Changing a nanobody against a Mesonia STAS/SEC14 domain-containing protein

The target was a STAS/SEC14 domain-containing protein from Mesonia: MPRTSPIIVISNEISTVEIYESYAISTITEGLALDHEHIDWFSDLFDKYYPNTKFGYIANRVNAYSINPLTYYRTAQYKNLSAFAIVCKSQRQKDMAFYEKRFYNKPFNVFMEIENAINWVEETI

The starting nanobody, numbered sequentially along its chain: QVQLQESGGGLVQPGGSLRLSCAASGRTSSILAMSWFRQAPGKEREFVATAIPGSGRTFYADSVQGRFTVSRDNAKNTVYLQMNSLKPEDTAVYYCAINEGVYIIYDPDYWGQGTQVTVSS

Structure prediction before any mutation:
């Protein structure tokens, strides 16, 4: 089965983000230390492309990066973001993602395959 | 300014294979996406394949899925299109295209000159 293509792809020093109709897939730049200022950028991006619709966010963890886990409290307050998924490449990454889940109080799940994350996001929003 | 040079086109029999290359030169630091399009005589230019930087994800038009493979060598700023199981309906001029900054999947910023692929007995 052919995969759905993204509508738009945006890339900068923070992330490469693939925009779909109801979800976005983000690949964070190698080595980034994700913090509050980066959440501002994502918020502006999602206001532009998902202004009046519920959507899901999928973190495709191809690269190594760190995240200040307190930023999840801000991310959880974003009204239209209804599902947060992390796609991991190893069980070790999956275990680490489960620690991050503790900081996010809305639907949050961890997967090994991006297609499963997409399916879950589409069912949850 | 970015220059794009396609190569690898030619005449091939149905069922055959070709490998296209597109090398980007000049001011390449701003290249976000490298893609392939094609235009058959009397038809509009259509999307064929793209490789998204960062994630490594690839996307194909339905008509080529499973037969064509796009790949990218970032060190050489070169994108490749491996075309297998070629059919007469694959006959077209194949264009390399790039996006800088925002990638809009059917609206590239710059186009190459094109390379002819002809699939014929």
């Amino acid at each position: 089965m052919p995969r759905t293509s993204p509508i738009i792809v945006i890339s900068n020093e923070i992330s490469t983000v693939e925009i779909y109709e109801s979800y976005a897939i983000s690949t964070i730049t190698e080595g980034l230390a994700l913090d509050h200022e980066h959440i501002d950028w994502f918020s502006d991006l999602f206001d532009k492309y998902y202004p009046n619709t519920k959507f899901g966010y999928i973190a495709n963890r191809v690269n190594a990066y760190s995240i200040n886990p307190l930023t999840y409290y801000r991310t959880a307050q974003y009204k239209n973001l209804s599902a947060f998924a992390i796609v991991c490449k190893s069980q070790r990454q999956k275990d680490m993602a489960f620690y991050e889940k503790r900081f996010y109080n809305k639907p949050f799940n961890v997967f090994m395959e991006i297609e499963n994350a997409i399916n879950w996001v589409e069912e949850t929003i | 300014q970015v220059q794009l040079q396609e190569s690898g086109g030619g005449l091939v029999q149905p069922g055959g294979s070709l490998r296209l290359s597109c090398a980007a030169s000049g001011r390449t630091s701003s290249i976000l996406a490298m893609s392939w399009f094609r235009q058959a005589p009397g038809k509009e230019r259509e999307f064929v394949a793209t490789a998204i930087p960062g994630s490594g994800r690839t996307f194909y038009a339905d008509s080529v899925q499973g037969r064509f493979t796009v790949s990218r060598d970032n060190a050489k700023n070169t994108v490749y299109l491996q075309m297998n199981s070629l059919k007469p309906e694959d006959t077209a001029v194949y264009y390399c295209a790039i996006n800088e900054g925002v990638y809009i999947i059917y609206d590239p910023d710059y186009w190459g000159q094109g390379t002819q692929v002809t699939v014929s007995s």

All structures and effects described here were computed, not measured.

The first candidate made V102→A + Y103→R + I104→R in the binder's CDR3. V102 had packed against target I10, Y103 had shared a backbone hydrogen bond with target V9, and I104 had grazed target I7. The thing to know about this trio is that it strengthened the predicted interaction, so it became the parent. The new residues only brushed the target's I7–I10 strand, while binder R57 gained packing on target I114. No single change could be credited.

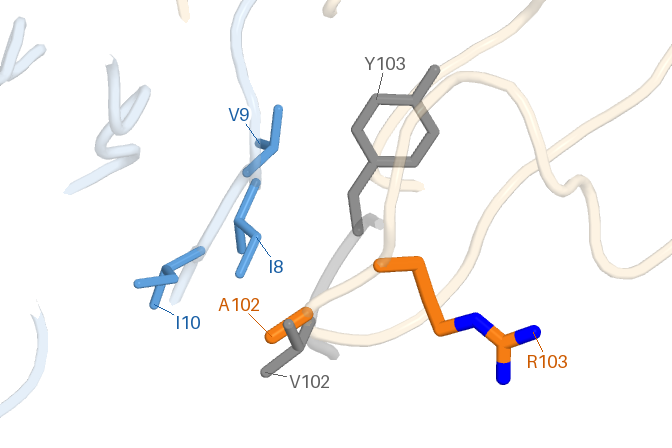
V102→A and Y103→R near target I8, V9 and I10, with old side chains gray, new ones orange and target residues blue. These views use one predicted model apiece and draw its polar contacts as dashes; a bond that most other predictions lack is treated as absent in the text.

G101→N replaced a CDR3 glycine that skimmed target V9. Checked in silico, it looked like an upgrade and was carried forward. The asparagine also only skimmed V9, so contacts did not explain the gain.

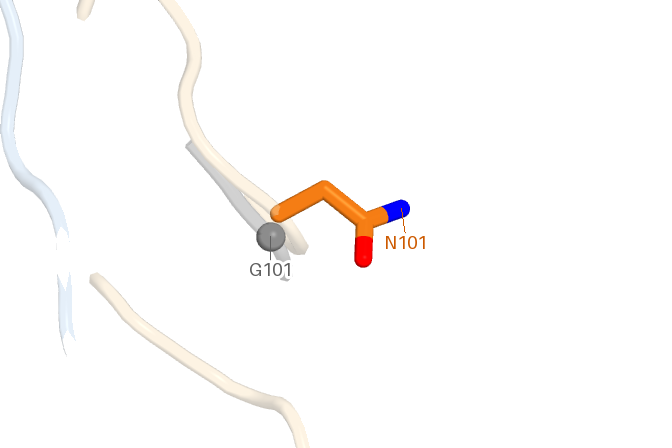
G101→N, with no target residue close enough to draw.

G54→N + A102→I changed a CDR2 glycine lightly touching target T16 and T27, and the alanine beside the target's strand. Predicted binding afterward was much weaker. N54 hydrogen-bonded to target T16 and I102 packed on target I10, but binder S55 lost its hydrogen bond to target E18. The larger side chains may have nudged the loops out of their better fit.

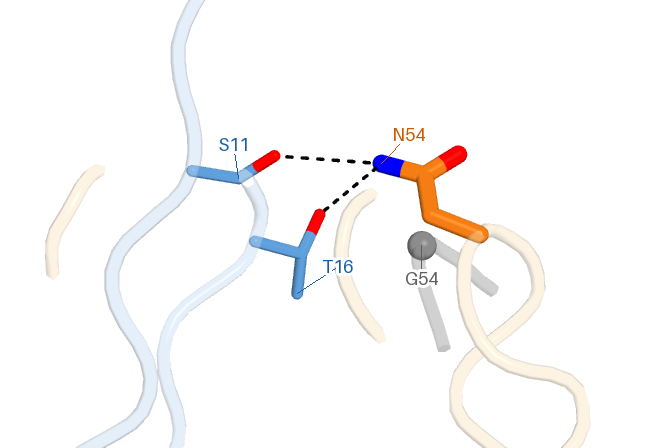
G54→N near target S11 and T16.

S55→E + R103→N + R104→W removed that hydrogen-bonding CDR2 serine and two arginines grazing the target's strand. When this was tried, binding dropped sharply, per the model, and no reliable complex emerged. A glutamate facing target E18 would be expected to repel it, though the other changes may have contributed.

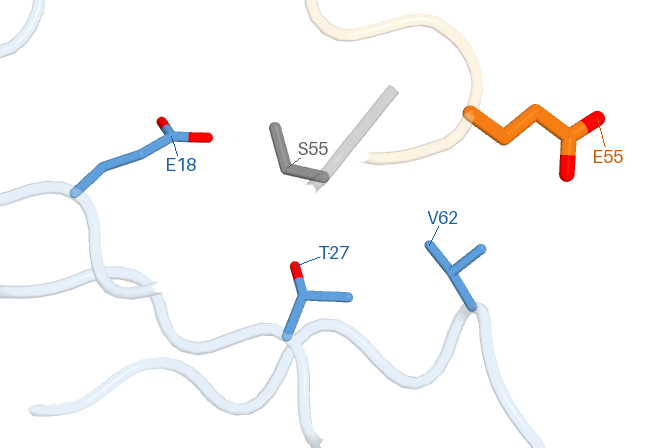
S55→E near target E18, T27 and V62.

A33→I enlarged a CDR1 residue with no consistent target contact. With this change in the binder, predicted binding went far down. I33 reached target V9, but neighboring binder L32 lost its packing there, suggesting that the extra bulk disturbed an existing fit.

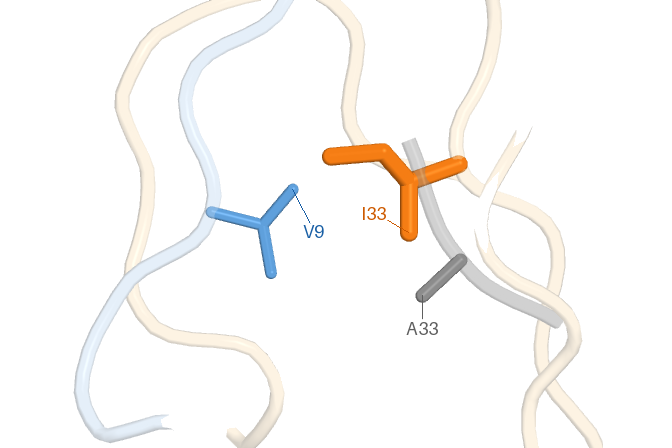
A33→I beside target V9.

L32→E replaced the CDR1 leucine resting on target V9 and S11. The thing to know here is that the modelled interaction weakened greatly. The binder had no dependable placement, probably because a charge is costly to bury against a valine.

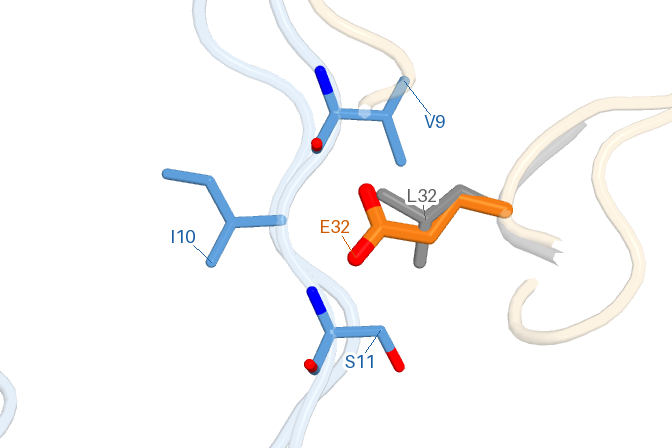
L32→E near target V9, I10 and S11.

R57→L + F59→W altered CDR2, where R57 made a salt bridge to target E18 and a hydrogen bond to target Y20, and F59 lay on the target's T4–P6 loop. In silico, the pair looked like a major downgrade, with no trustworthy pose. Leucine can make neither polar bond, and tryptophan may have crowded the loop.

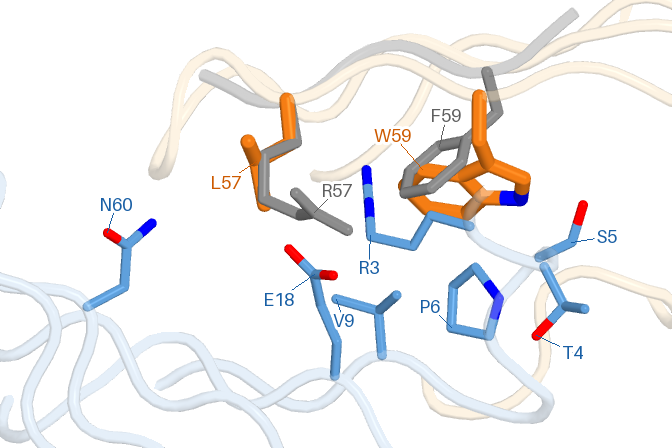
R57→L and F59→W near target T4, S5, P6 and E18.

R103→K swapped a CDR3 arginine that brushed target I7, I8 and V9. Predicted binding afterward was about the same, and the parent stayed. Lysine kept the charge and the light contacts, so arginine's particular shape seemed to matter little.

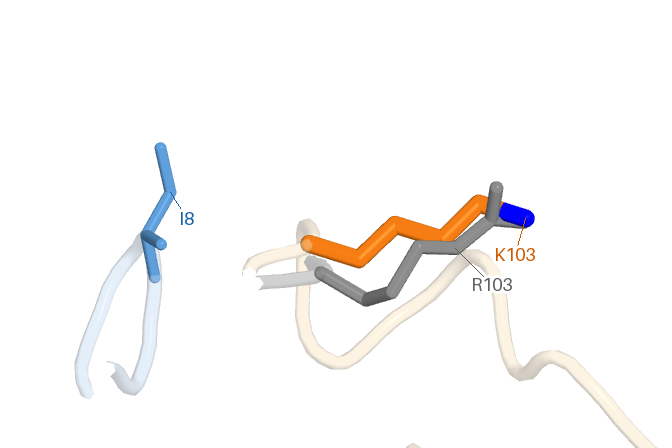
R103→K beside target I8.

I52→H + G54→N changed the CDR2 isoleucine packed on target V9 and E18, plus the glycine near target T16. On trying this, modelled binding dropped steeply and the pose was uncertain. A polar ring may have suited V9 poorly, but N54 had appeared in an earlier loss and was also suspect.

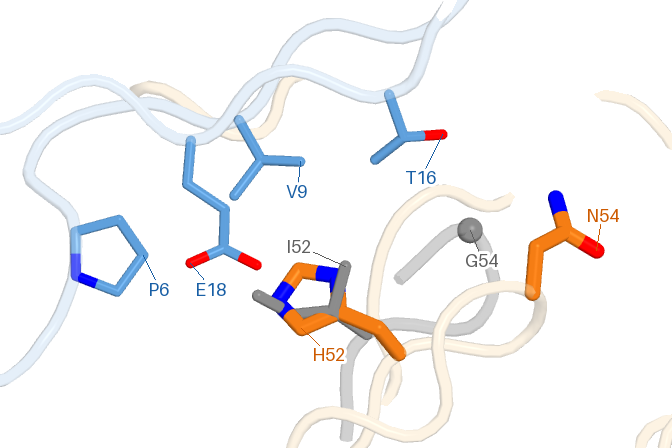
I52→H and G54→N near target V9, T16 and E18.

L32→D + I52→R + R57→N replaced two hydrophobic residues on target V9 and the salt-bridge partner of target E18. Making these changes sent predicted binding far down, with no convincing complex. Charges around V9 and the missing salt bridge were both plausible causes.

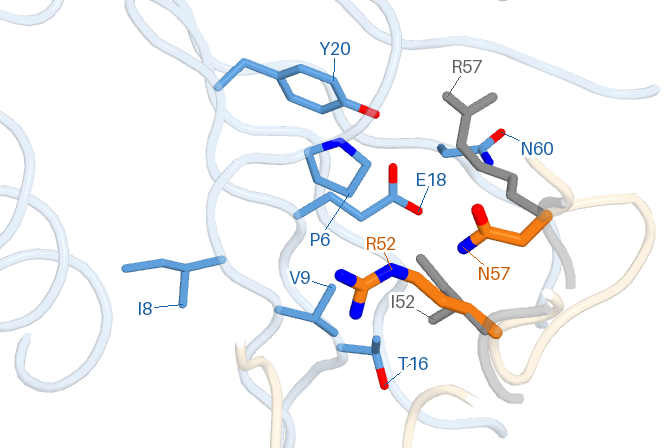
I52→R and R57→N near target V9, E18 and Y20.

A102→W replaced the CDR3 alanine lying lightly against target I8, V9, I10 and Y49. The thing to know about it is that it greatly weakened the computed interaction. No firm pose emerged, probably because the large ring lacked room so near the strand.

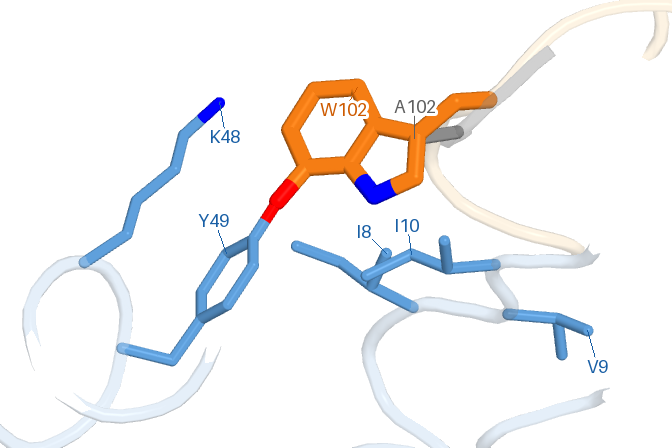
A102→W near target I8, V9, I10 and Y49.

F59→M changed the CDR2 phenylalanine covering target T4, S5 and P6. Checked computationally, it looked like an upgrade and became the parent. M59 kept S5 and P6, while binder F47, S55 and R104 gained packing on target S5, T27 and I7, respectively. A slimmer, flexible side chain may have let the surfaces settle together.

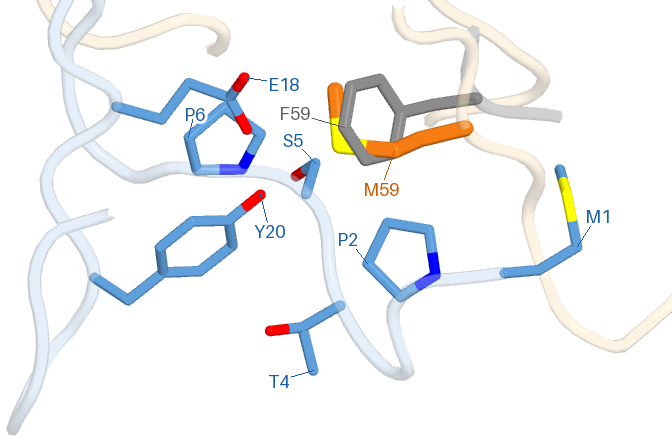
F59→M near target T4, S5 and P6.

L32→A + A33→I shrank the CDR1 leucine on target V9 and S11 and enlarged its non-contacting neighbor. Binding afterward was predicted to be much weaker, without a reliable pose. I33 had already been harmful alone, so this said little about A32.

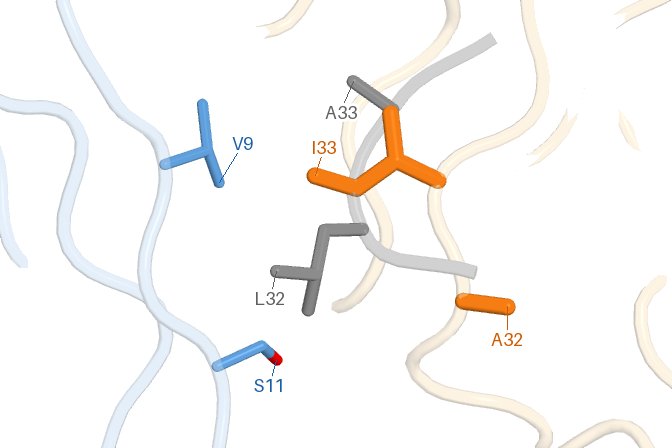
L32→A and A33→I near target V9 and S11.

P53→V replaced a CDR2 proline with no stable target contact. When it was tried, binding dropped, per the model. V53 made no lasting contact either, but packing shifted elsewhere: binder R57 gained target I25, for example, while binder L32 lost target V9 and framework F47 lost target S5. Proline's rigidity may have been holding the loop in shape.

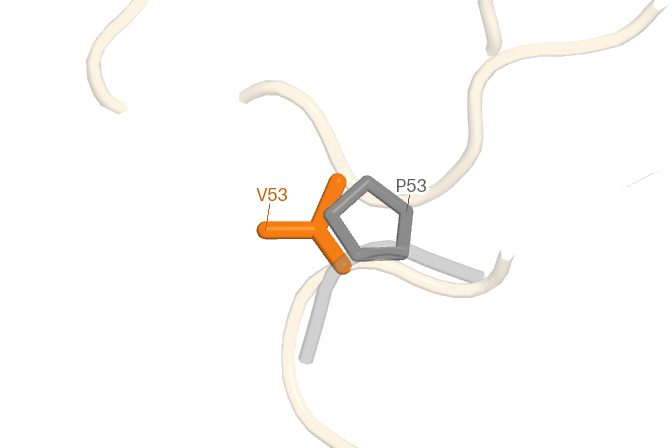
P53→V, with no target residue near enough to show.

L32→K again changed the leucine against target V9 and S11. With this change made, expected binding went far down and the binder could not be placed with confidence. Read alongside L32→E, it suggested that the site disliked charge of either sign.

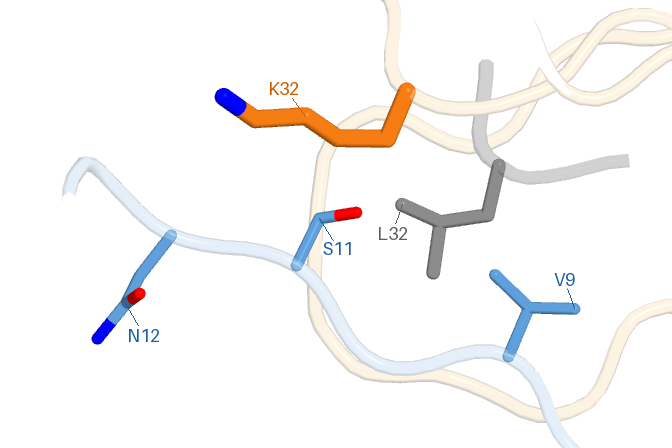
L32→K near target V9, S11 and N12.

I52→L exchanged the isoleucine on target V9 and E18 for its isomer. The thing to know about this swap is that it severely weakened the predicted interaction, leaving no credible pose. Both residues are hydrophobic, so isoleucine's branching near the backbone probably mattered to the fit.

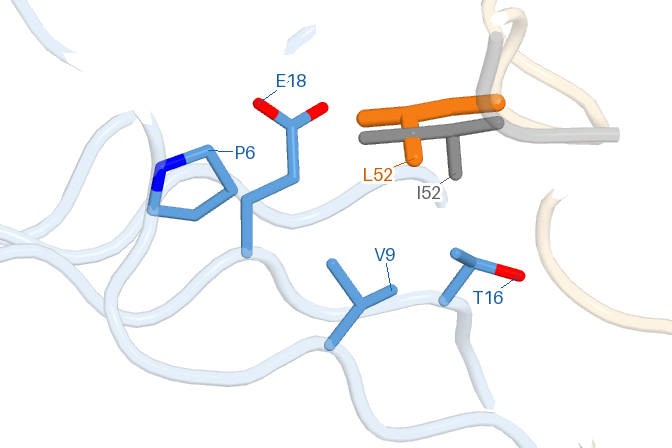
I52→L near target P6, V9, T16 and E18.

A102→T + R103→F + Y106→D changed two CDR3 residues skimming the target's strand and a tyrosine grazing target S5. In silico, this looked like a downgrade. T102 packed on target I8, F103 packed on target P6 and V9 with a backbone hydrogen bond to V9, and D106 had no steady contact. However, the pose shifted and binder I52 lost V9, so the new contacts may have cost more useful ones.

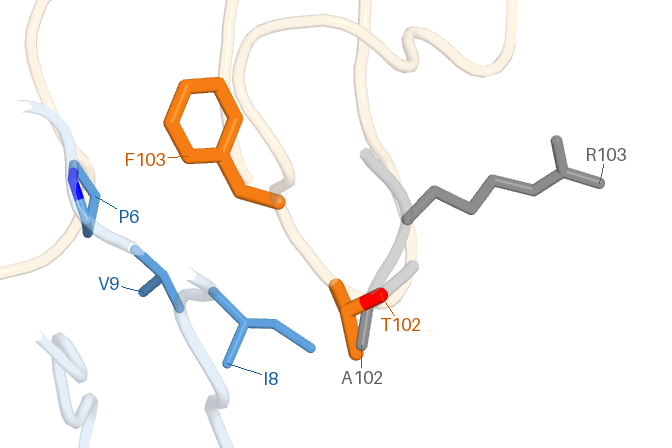
A102→T and R103→F near target P6, I8 and V9.

L32→A + Y106→R changed the CDR1 leucine on target V9 and S11 and the CDR3 tyrosine near target S5. Predicted binding afterward was stronger, and both changes were kept. A32 still packed on V9, and R106 only grazed S5. Binder N101 now packed on target I10 and hydrogen-bonded to the backbone of target S11, while binder A102 gained a backbone hydrogen bond with V9. The smaller residue at 32 may have let CDR3 close onto the strand, though neither change was tested alone.

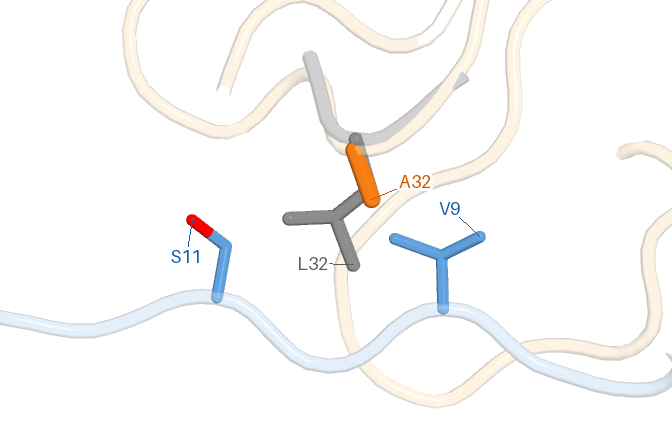
L32→A near target V9 and S11.

That candidate was the best overall, with a confidently modelled interface and predicted binding far stronger than at the start. It carried L32→A + F59→M + G101→N + V102→A + Y103→R + I104→R + Y106→R.

Its sequence was: QVQLQESGGGLVQPGGSLRLSCAASGRTSSIAAMSWFRQAPGKEREFVATAIPGSGRTMYADSVQGRFTVSRDNAKNTVYLQMNSLKPEDTAVYYCAINENARRIRDPDYWGQGTQVTVSS

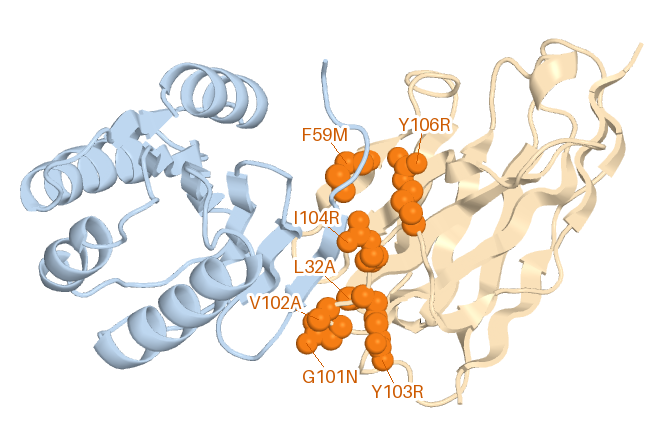
The whole final complex, with the target pale blue, the binder pale orange and side chains that differ from the start as orange spheres.

The predictions favored a binder fitted closely along the target's I7–S11 strand. In CDR3, N101, A102 and I105 hydrogen-bonded to the backbone of target S11, V9 and I7, respectively, and R104 packed on target I8. Small alanine suited binder position 102, while arginine and lysine served about equally at 103. Around target V9, the model preferred an uncharged, nonpolar residue at binder position 32 and isoleucine specifically at 52.

Beside that strand, the favored designs met target E18 with a hydrogen bond from binder S55 and a salt bridge from binder R57, which also hydrogen-bonded to target Y20. Those two were only ever changed alongside other residues, so their individual weight remained uncertain. At the target's S5–P6 loop, methionine was preferred to phenylalanine at binder position 59.

The predictions argued against charge at binder position 32, bulk at 33 or 102, and replacing I52 or P53. With less certainty, they disfavored asparagine at 54 and an acidic residue facing target E18. Several candidates gained local contacts and still fared worse, so preserving the overall fit appeared to matter more than adding contacts.